The target is a cold shock domain-containing protein from Cryomorphaceae.

Target sequence: MSADKELRKGKVKFYIDEKLFGFLNDLETDREIYIPVAGLIDEIRKNDIVSYREVDGTNGPEAIDVKITKL

Starting nanobody, numbered sequentially along the chain: QVQLQESGGGLVQAGGSLRLSCAASGSTSSINYMGWYRQAPGKEREQVAGIFITGRTSYADSVKGRFTISRDNDTVYLQMNSLKPEDTAVYYCAAARRRSSSSGEGKIYWGQGTQVTVSS

Backbone model:
């Protein structure tokens, strides 16, 4: 059984489509989390509120299961 | 892994149309995003259009209203209408395999590219 991290909420800081990445700030901790395109479920843009899970990536923590959501 | 096979590029007059196709094969069950990107000489690769497994789409401002992305299972299409010389580039298909915590790293797969040339 996989050990999935809890579902969290964040606010998209930016997402650069042509470079396939962005960052979010976690709504509770204010930590900045990297968003690779492989982590996206939805199209996102600056200021979107998203749900996500944090996982360890090759170059540090990254967001997966990123989906537009409401507060 | 995932292989991407592109087709449909070529030479076309300004104002014309082309339809690009990209078929994904291999371990495709976790693909959550497919998209088209392009790179002109001396420029960085940029997104043209993308489509998520949910059906949501995105477009670069420069192509909105002229290009349409669609997906049928593991094949993605880019209908390009009202082509301009500025659309000249190598067009690349991309597919993202979604990462879950149990499967390790997600991965982005790229096609070899197909040339689109729009003459004035």
């Amino acid at each position: 059984m996989s050990a999935d991290k809890e579902l969290r909420k964040g606010k998209v800081k930016f997402y650069i489509d042509e470079k396939l990445f962005g960052f979010l700030n976690d709504l509770e901790t204010d930590r900045e989390i990297y968003i690779p395109v492989a982590g996206l479920i939805d199209e996102i843009r600056k200021n979107d509120i998203v749900s996500y899970r944090e996982v360890d990536g090759t170059n540090g923590p990254e967001a997966i299961d990123v989906k537009i959501t409401k507060l | 892994q995932v292989q991407l096979q592109e087709s449909g590029g070529g030479l076309v007059q300004a104002g014309g149309s082309l339809r690009l196709s990209c078929a994904a094969s291999g371990s495709t069950s976790s693909i959550n995003y497919m998209g088209w990107y392009r790179q002109a000489p001396g420029k960085e690769r940029e997104q043209v259009a993308g489509i998520f497994i949910t059906g949501r789409t995105s477009y670069a401002d420069s192509v909105k209203g002229r290009f349409t992305i669609s997906r049928d299972n593991d094949t993605v299409y880019l209908q390009m209408n009202s082509l301009k010389p500025e659309d000249t580039a190598v067009y690349y298909c991309a597919a993202a395999r979604r990462r879950s915590s149990s499967s390790g790293e997600g991965k982005i797969y790229w096609g070899q590219g197909t040339q689109v040339t729009v003459s004035s």

All structures and binding outcomes described here are computed predictions, not measurements.

The first mutant, I108V, shortens a CDR3 isoleucine that rests against the target's Val37. According to the prediction, it binds slightly or plainly better than the starting design and becomes the current lead. The valine contacts the target's Leu20 instead, while binder Tyr37 and Thr54 gain hydrogen bonds to the target's Asp17 backbone and Asp42, respectively. The smaller side chain may let the whole nanobody settle differently.

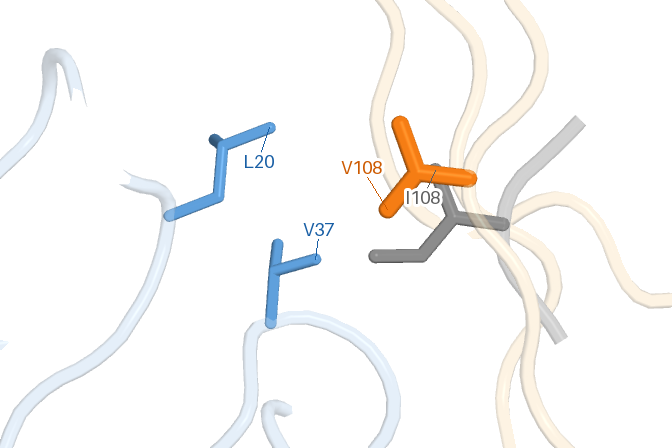
I108V beside target Leu20 and Val37, with the old side chain gray, the new one orange and target residues blue. Only one of the repeated predictions is pictured each time, with dashes for its possible hydrogen bonds; some don't hold up in repeat predictions, and the text doesn't count them.

T54L replaces a CDR2 threonine that touches and hydrogen-bonds to the target's Asp42. This binder is predicted to bind about as strongly as the current lead, which stays. Leucine lies against the target's Glu43 and bonds to it through the backbone. Binder Arg56 gains a salt bridge to target Asp17, while binder Tyr37 and Gln47 lose contact with that residue, so gains and losses may cancel.

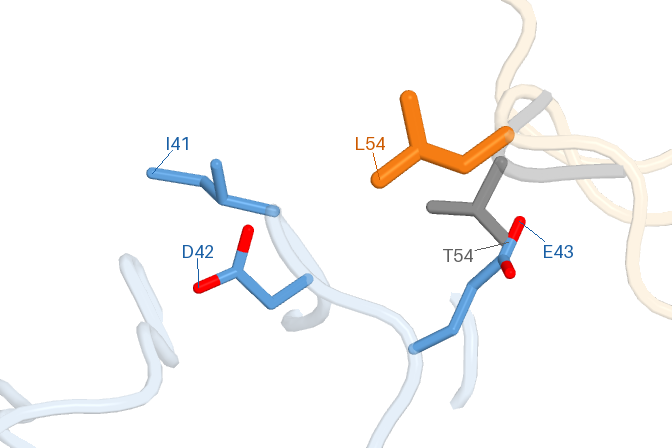
T54L near target Ile41, Asp42 and Glu43, with the old binder laid onto the new pose.

R56S removes a CDR2 arginine that leans on the target's Asp42 and forms a salt bridge with it. Predicted binding far surpasses that of the current lead, and the swap is carried forward. Serine hydrogen-bonds to the same aspartate. A short polar group probably fits here more easily than a long, flexible one, even without the complementary charge.

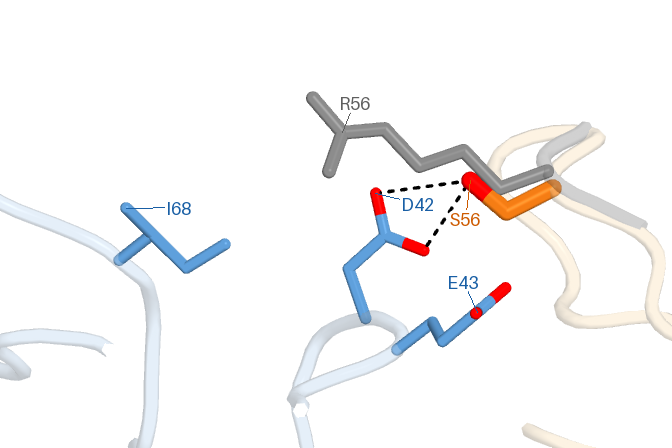
R56S with target Asp42, Glu43 and Ile68.

Y33T/S103Y changes a CDR1 tyrosine lying against the target's Leu20 and Val37, along with a CDR3 serine that has no stable contact. The probable effect is a large impairment, and the pair is dropped. The model cannot place this mutant reliably. Losing the ring that covers those hydrophobic residues is a plausible cause, but the swaps cannot be judged separately.

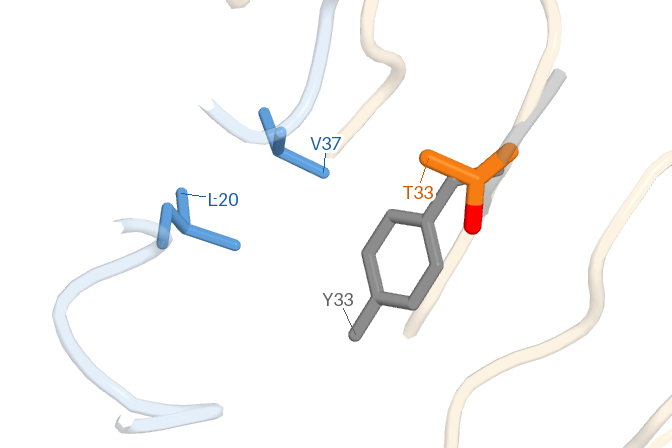
Y33T with target Leu20 and Val37.

F52Y adds a hydroxyl to the CDR2 phenylalanine that sits against the target's Leu40, Asp42 and Glu43. According to the prediction, this mutant binds worse than the current lead, which is retained. Tyrosine touches the same residues, so the contacts do not explain the decline.

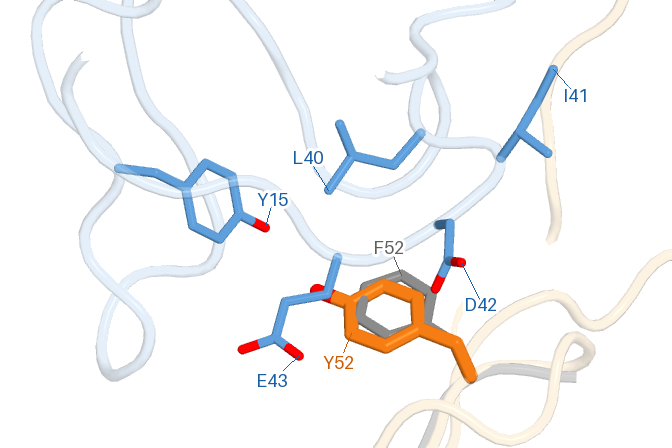
F52Y among target Tyr15, Leu40, Ile41, Asp42 and Glu43.

T54S trims a methyl group from the binder threonine that bonds to the target's Asp42. This binder is expected to bind more weakly than the current lead and is set aside. Serine keeps that bond and adds hydrogen bonds to the target's Ile41 backbone. However, binder Ser56 trades its bond to target Asp42 for one to the Glu43 backbone, and binder Ser102 loses target Asp4 and Val55. These losses may outweigh the local gains.

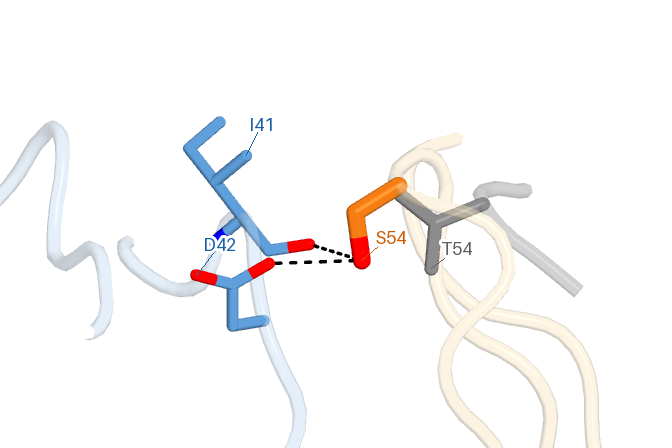
T54S beside target Ile41 and Asp42.

F52L/G106R replaces the binder ring against the target's Leu40, Asp42 and Glu43, together with a CDR3 glycine that only grazes target Ala38. Modelled binding trails that of the current lead by a wide margin, and neither swap is kept. No dependable arrangement of the complex emerges. The missing ring, the bulky arginine or both could be responsible.

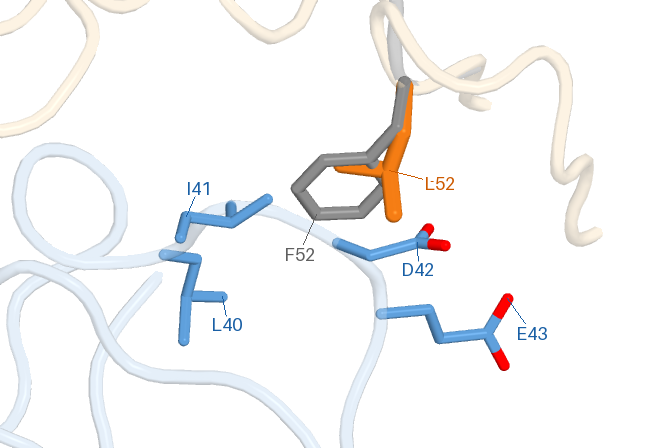
F52L laid onto the earlier design's pose, near target Leu40, Ile41, Asp42 and Glu43.

V108P puts proline in place of the CDR3 valine touching the target's Leu20. The prediction points to an impairment, so valine stays. Proline still reaches that leucine, but binder Asn32, Arg99 and Ser102 lose their links to the target's Val37 backbone, Val55 and Asp4, respectively. Its constrained backbone may distort the loop and shift neighboring contacts.

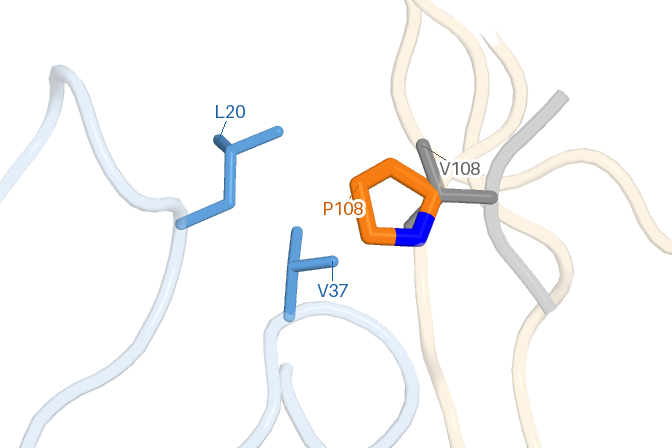
V108P with target Leu20 and Val37.

N32D alters the CDR1 asparagine that hydrogen-bonds to the backbone of the target's Val37 and Leu40. According to the prediction, the mutant binds far worse than the current lead, and it is discarded. Its position on the target is uncertain. Aspartate has nearly the same shape, but it probably cannot replace the amide as a donor to backbone carbonyls, and it brings negative charge to an acidic surface.

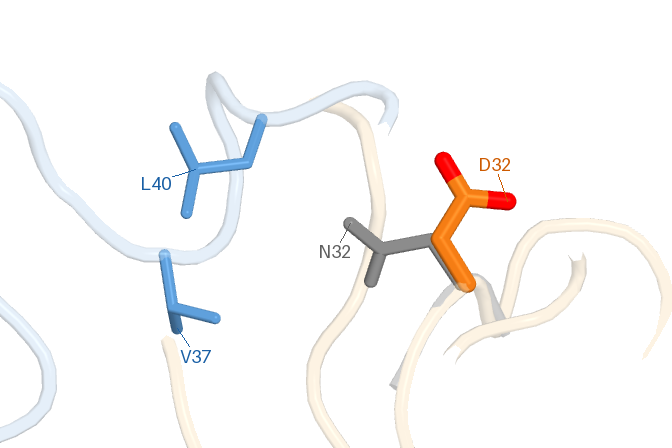
N32D laid onto the earlier design's pose, beside target Val37 and Leu40.

R97W swaps a CDR3 arginine that just brushes the target's Ala38. This binder is computed to bind much more weakly than the current lead and is not adopted. Tryptophan remains equally peripheral. Despite some new contacts elsewhere, binder Asn32 and Ala96 lose target Val37, and binder Arg99 loses target Val55. The effect is probably indirect, through the shape of CDR3.

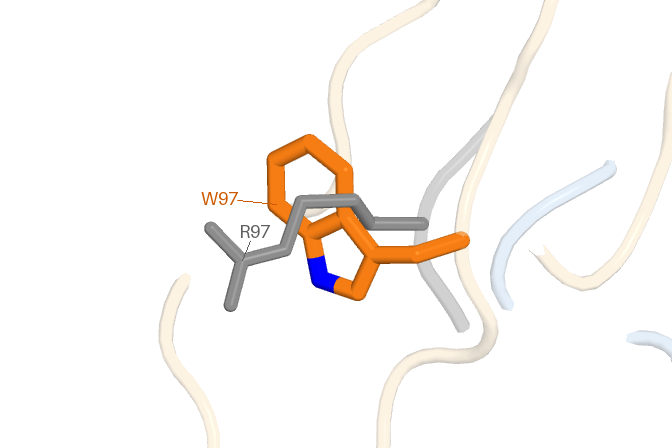
R97W, with no target residue close enough to be drawn.

R99K changes a CDR3 arginine that forms a salt bridge with the target's Glu62, lies along its Val55 and Ile64, and bonds to the backbone of its Ala38 and Asp56. Predicted binding falls behind that of the current lead, so arginine stays. Lysine preserves the salt bridge and the links to Ala38 and Ile64, but loses Val55 and Asp56. Charge alone seems insufficient without arginine's reach and broad hydrogen-bonding head.

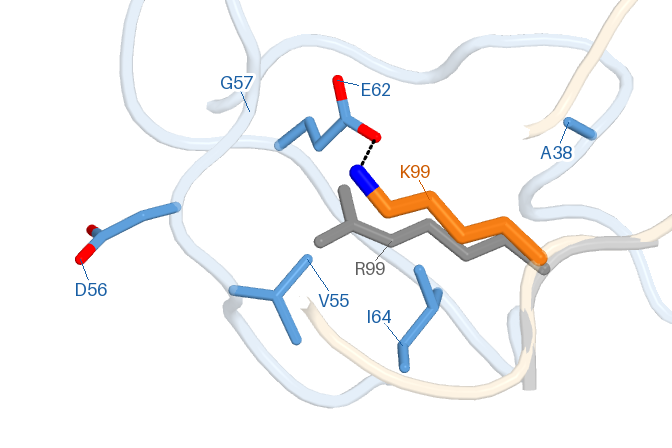
R99K among target Ala38, Val55, Asp56, Gly57, Glu62 and Ile64.

R98H replaces the neighboring binder arginine, which touches the target's Ile41 and pairs with its Asp65. The computed result is an impairment, leaving the current lead in place. Histidine keeps the Ile41 contact but, being shorter and mostly uncharged, forms no salt bridge. New contacts from binder Phe52 and Arg99 apparently do not compensate.

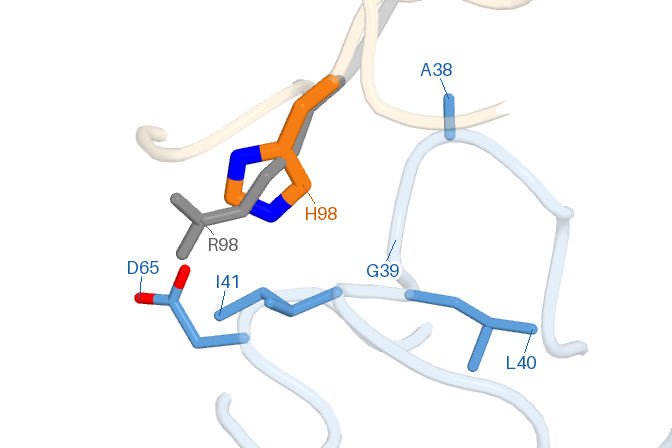
R98H near target Ala38, Gly39, Leu40, Ile41 and Asp65.

Y33R/S56P alters both the binder tyrosine covering the target's Leu20 and Val37 and the binder serine bonded to its Asp42. According to the prediction, this mutant binds far worse than the current lead, and both swaps are dropped. The model finds no trustworthy binding mode. Arginine brings charge to a hydrophobic patch, and proline removes a hydroxyl while stiffening CDR2; either could be the cause.

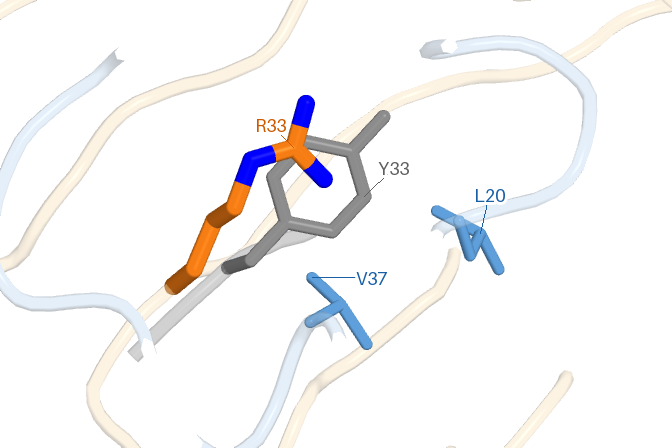
Y33R with target Leu20 and Val37.

F52N substitutes a small amide for the binder ring lying against the target's Leu40, Asp42 and Glu43. This binder is predicted to bind far more weakly than the current lead, which stands. It cannot be positioned with any certainty. Because the swap is made alone, it suggests more directly than F52L/G106R that this site needs a large, flat side chain.

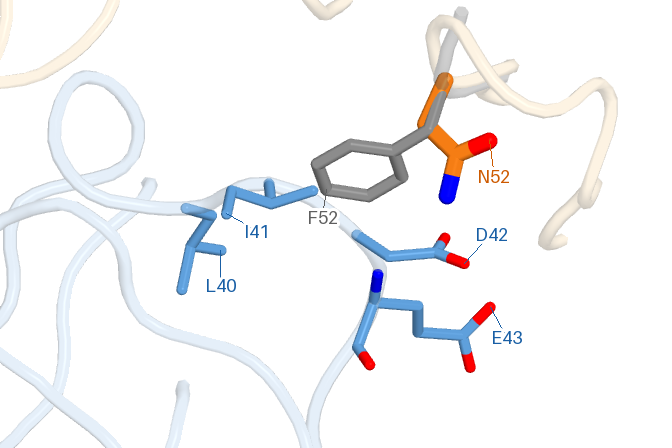
F52N laid onto the earlier design's pose, near target Leu40, Ile41, Asp42 and Glu43.

F52Y/T54S combines swaps at the CDR2 phenylalanine against the target's Leu40, Asp42 and Glu43 and at the threonine bonded to its Asp42. Predicted binding surpasses that of the current lead, and both are carried forward, although each was unfavorable alone. Tyrosine keeps the ring's contacts, and serine again bonds to the target's Ile41 backbone and Asp42. Unlike with T54S alone, binder Ser102 retains target Val55 and binder Asn32 gains target Ala38. The smaller serine may let the loop accommodate the larger ring, though the contacts do not establish this.

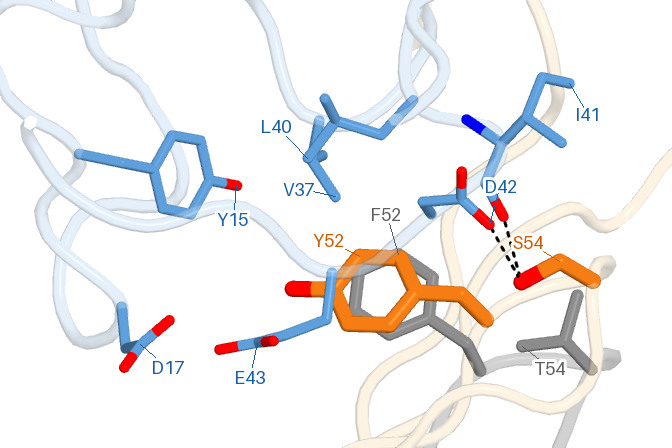
F52Y/T54S with target Tyr15, Asp17, Val37, Leu40, Ile41, Asp42 and Glu43.

S30N changes a CDR1 serine with no lasting contact to the target. The predicted effect is negligible, and the current lead is retained. Asparagine likewise finds no steady partner, and the loss of binder Ser102's contact with target Val55 appears to matter little.

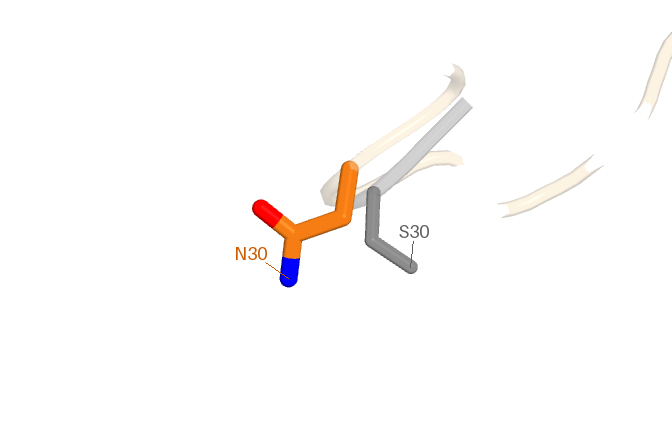
S30N, with no target residue close enough to be drawn.

The best design overall is F52Y/T54S/R56S/I108V, which has a confidently modelled interface and is predicted to bind far better than the starting nanobody.

Final sequence: QVQLQESGGGLVQAGGSLRLSCAASGSTSSINYMGWYRQAPGKEREQVAGIYISGSTSYADSVKGRFTISRDNDTVYLQMNSLKPEDTAVYYCAAARRRSSSSGEGKVYWGQGTQVTVSS

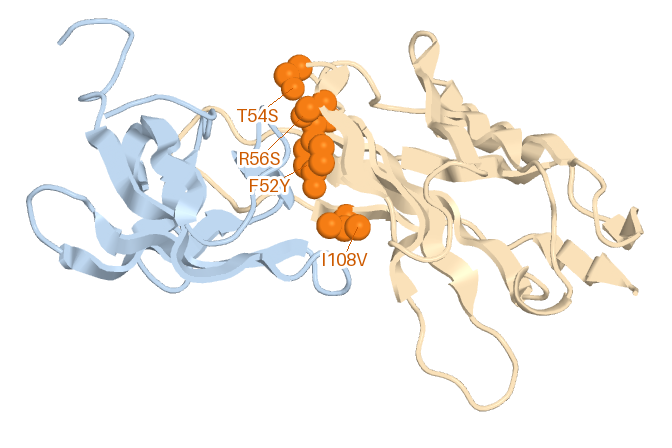
The final complex, with the target pale blue, the binder pale orange and side chains that differ from the start as orange spheres.

Against this target, the predictions favor compact hydrophobic cover for its Leu20 and Val37, supplied by binder Val108 and Tyr33, although the tyrosine was only ever replaced alongside another swap. They favor a neutral amide at binder position 32 to bond to the backbone of target Val37 and Leu40. The target's stretch from Leu40 to Glu43 is best met by an aromatic ring at binder position 52 and small hydroxyl side chains at 54 and 56, with Tyr52 and Ser54 preferred only as a pair. Arginines at binder positions 98 and 99 suit target Asp65 and Glu62, respectively, whereas serine outperforms arginine at 56 despite the nearby target Asp42. The predictions argue against negative charge at binder position 32, a small polar residue at 52, tryptophan at 97, shorter substitutes for the arginines at 98 and 99, and proline at 108.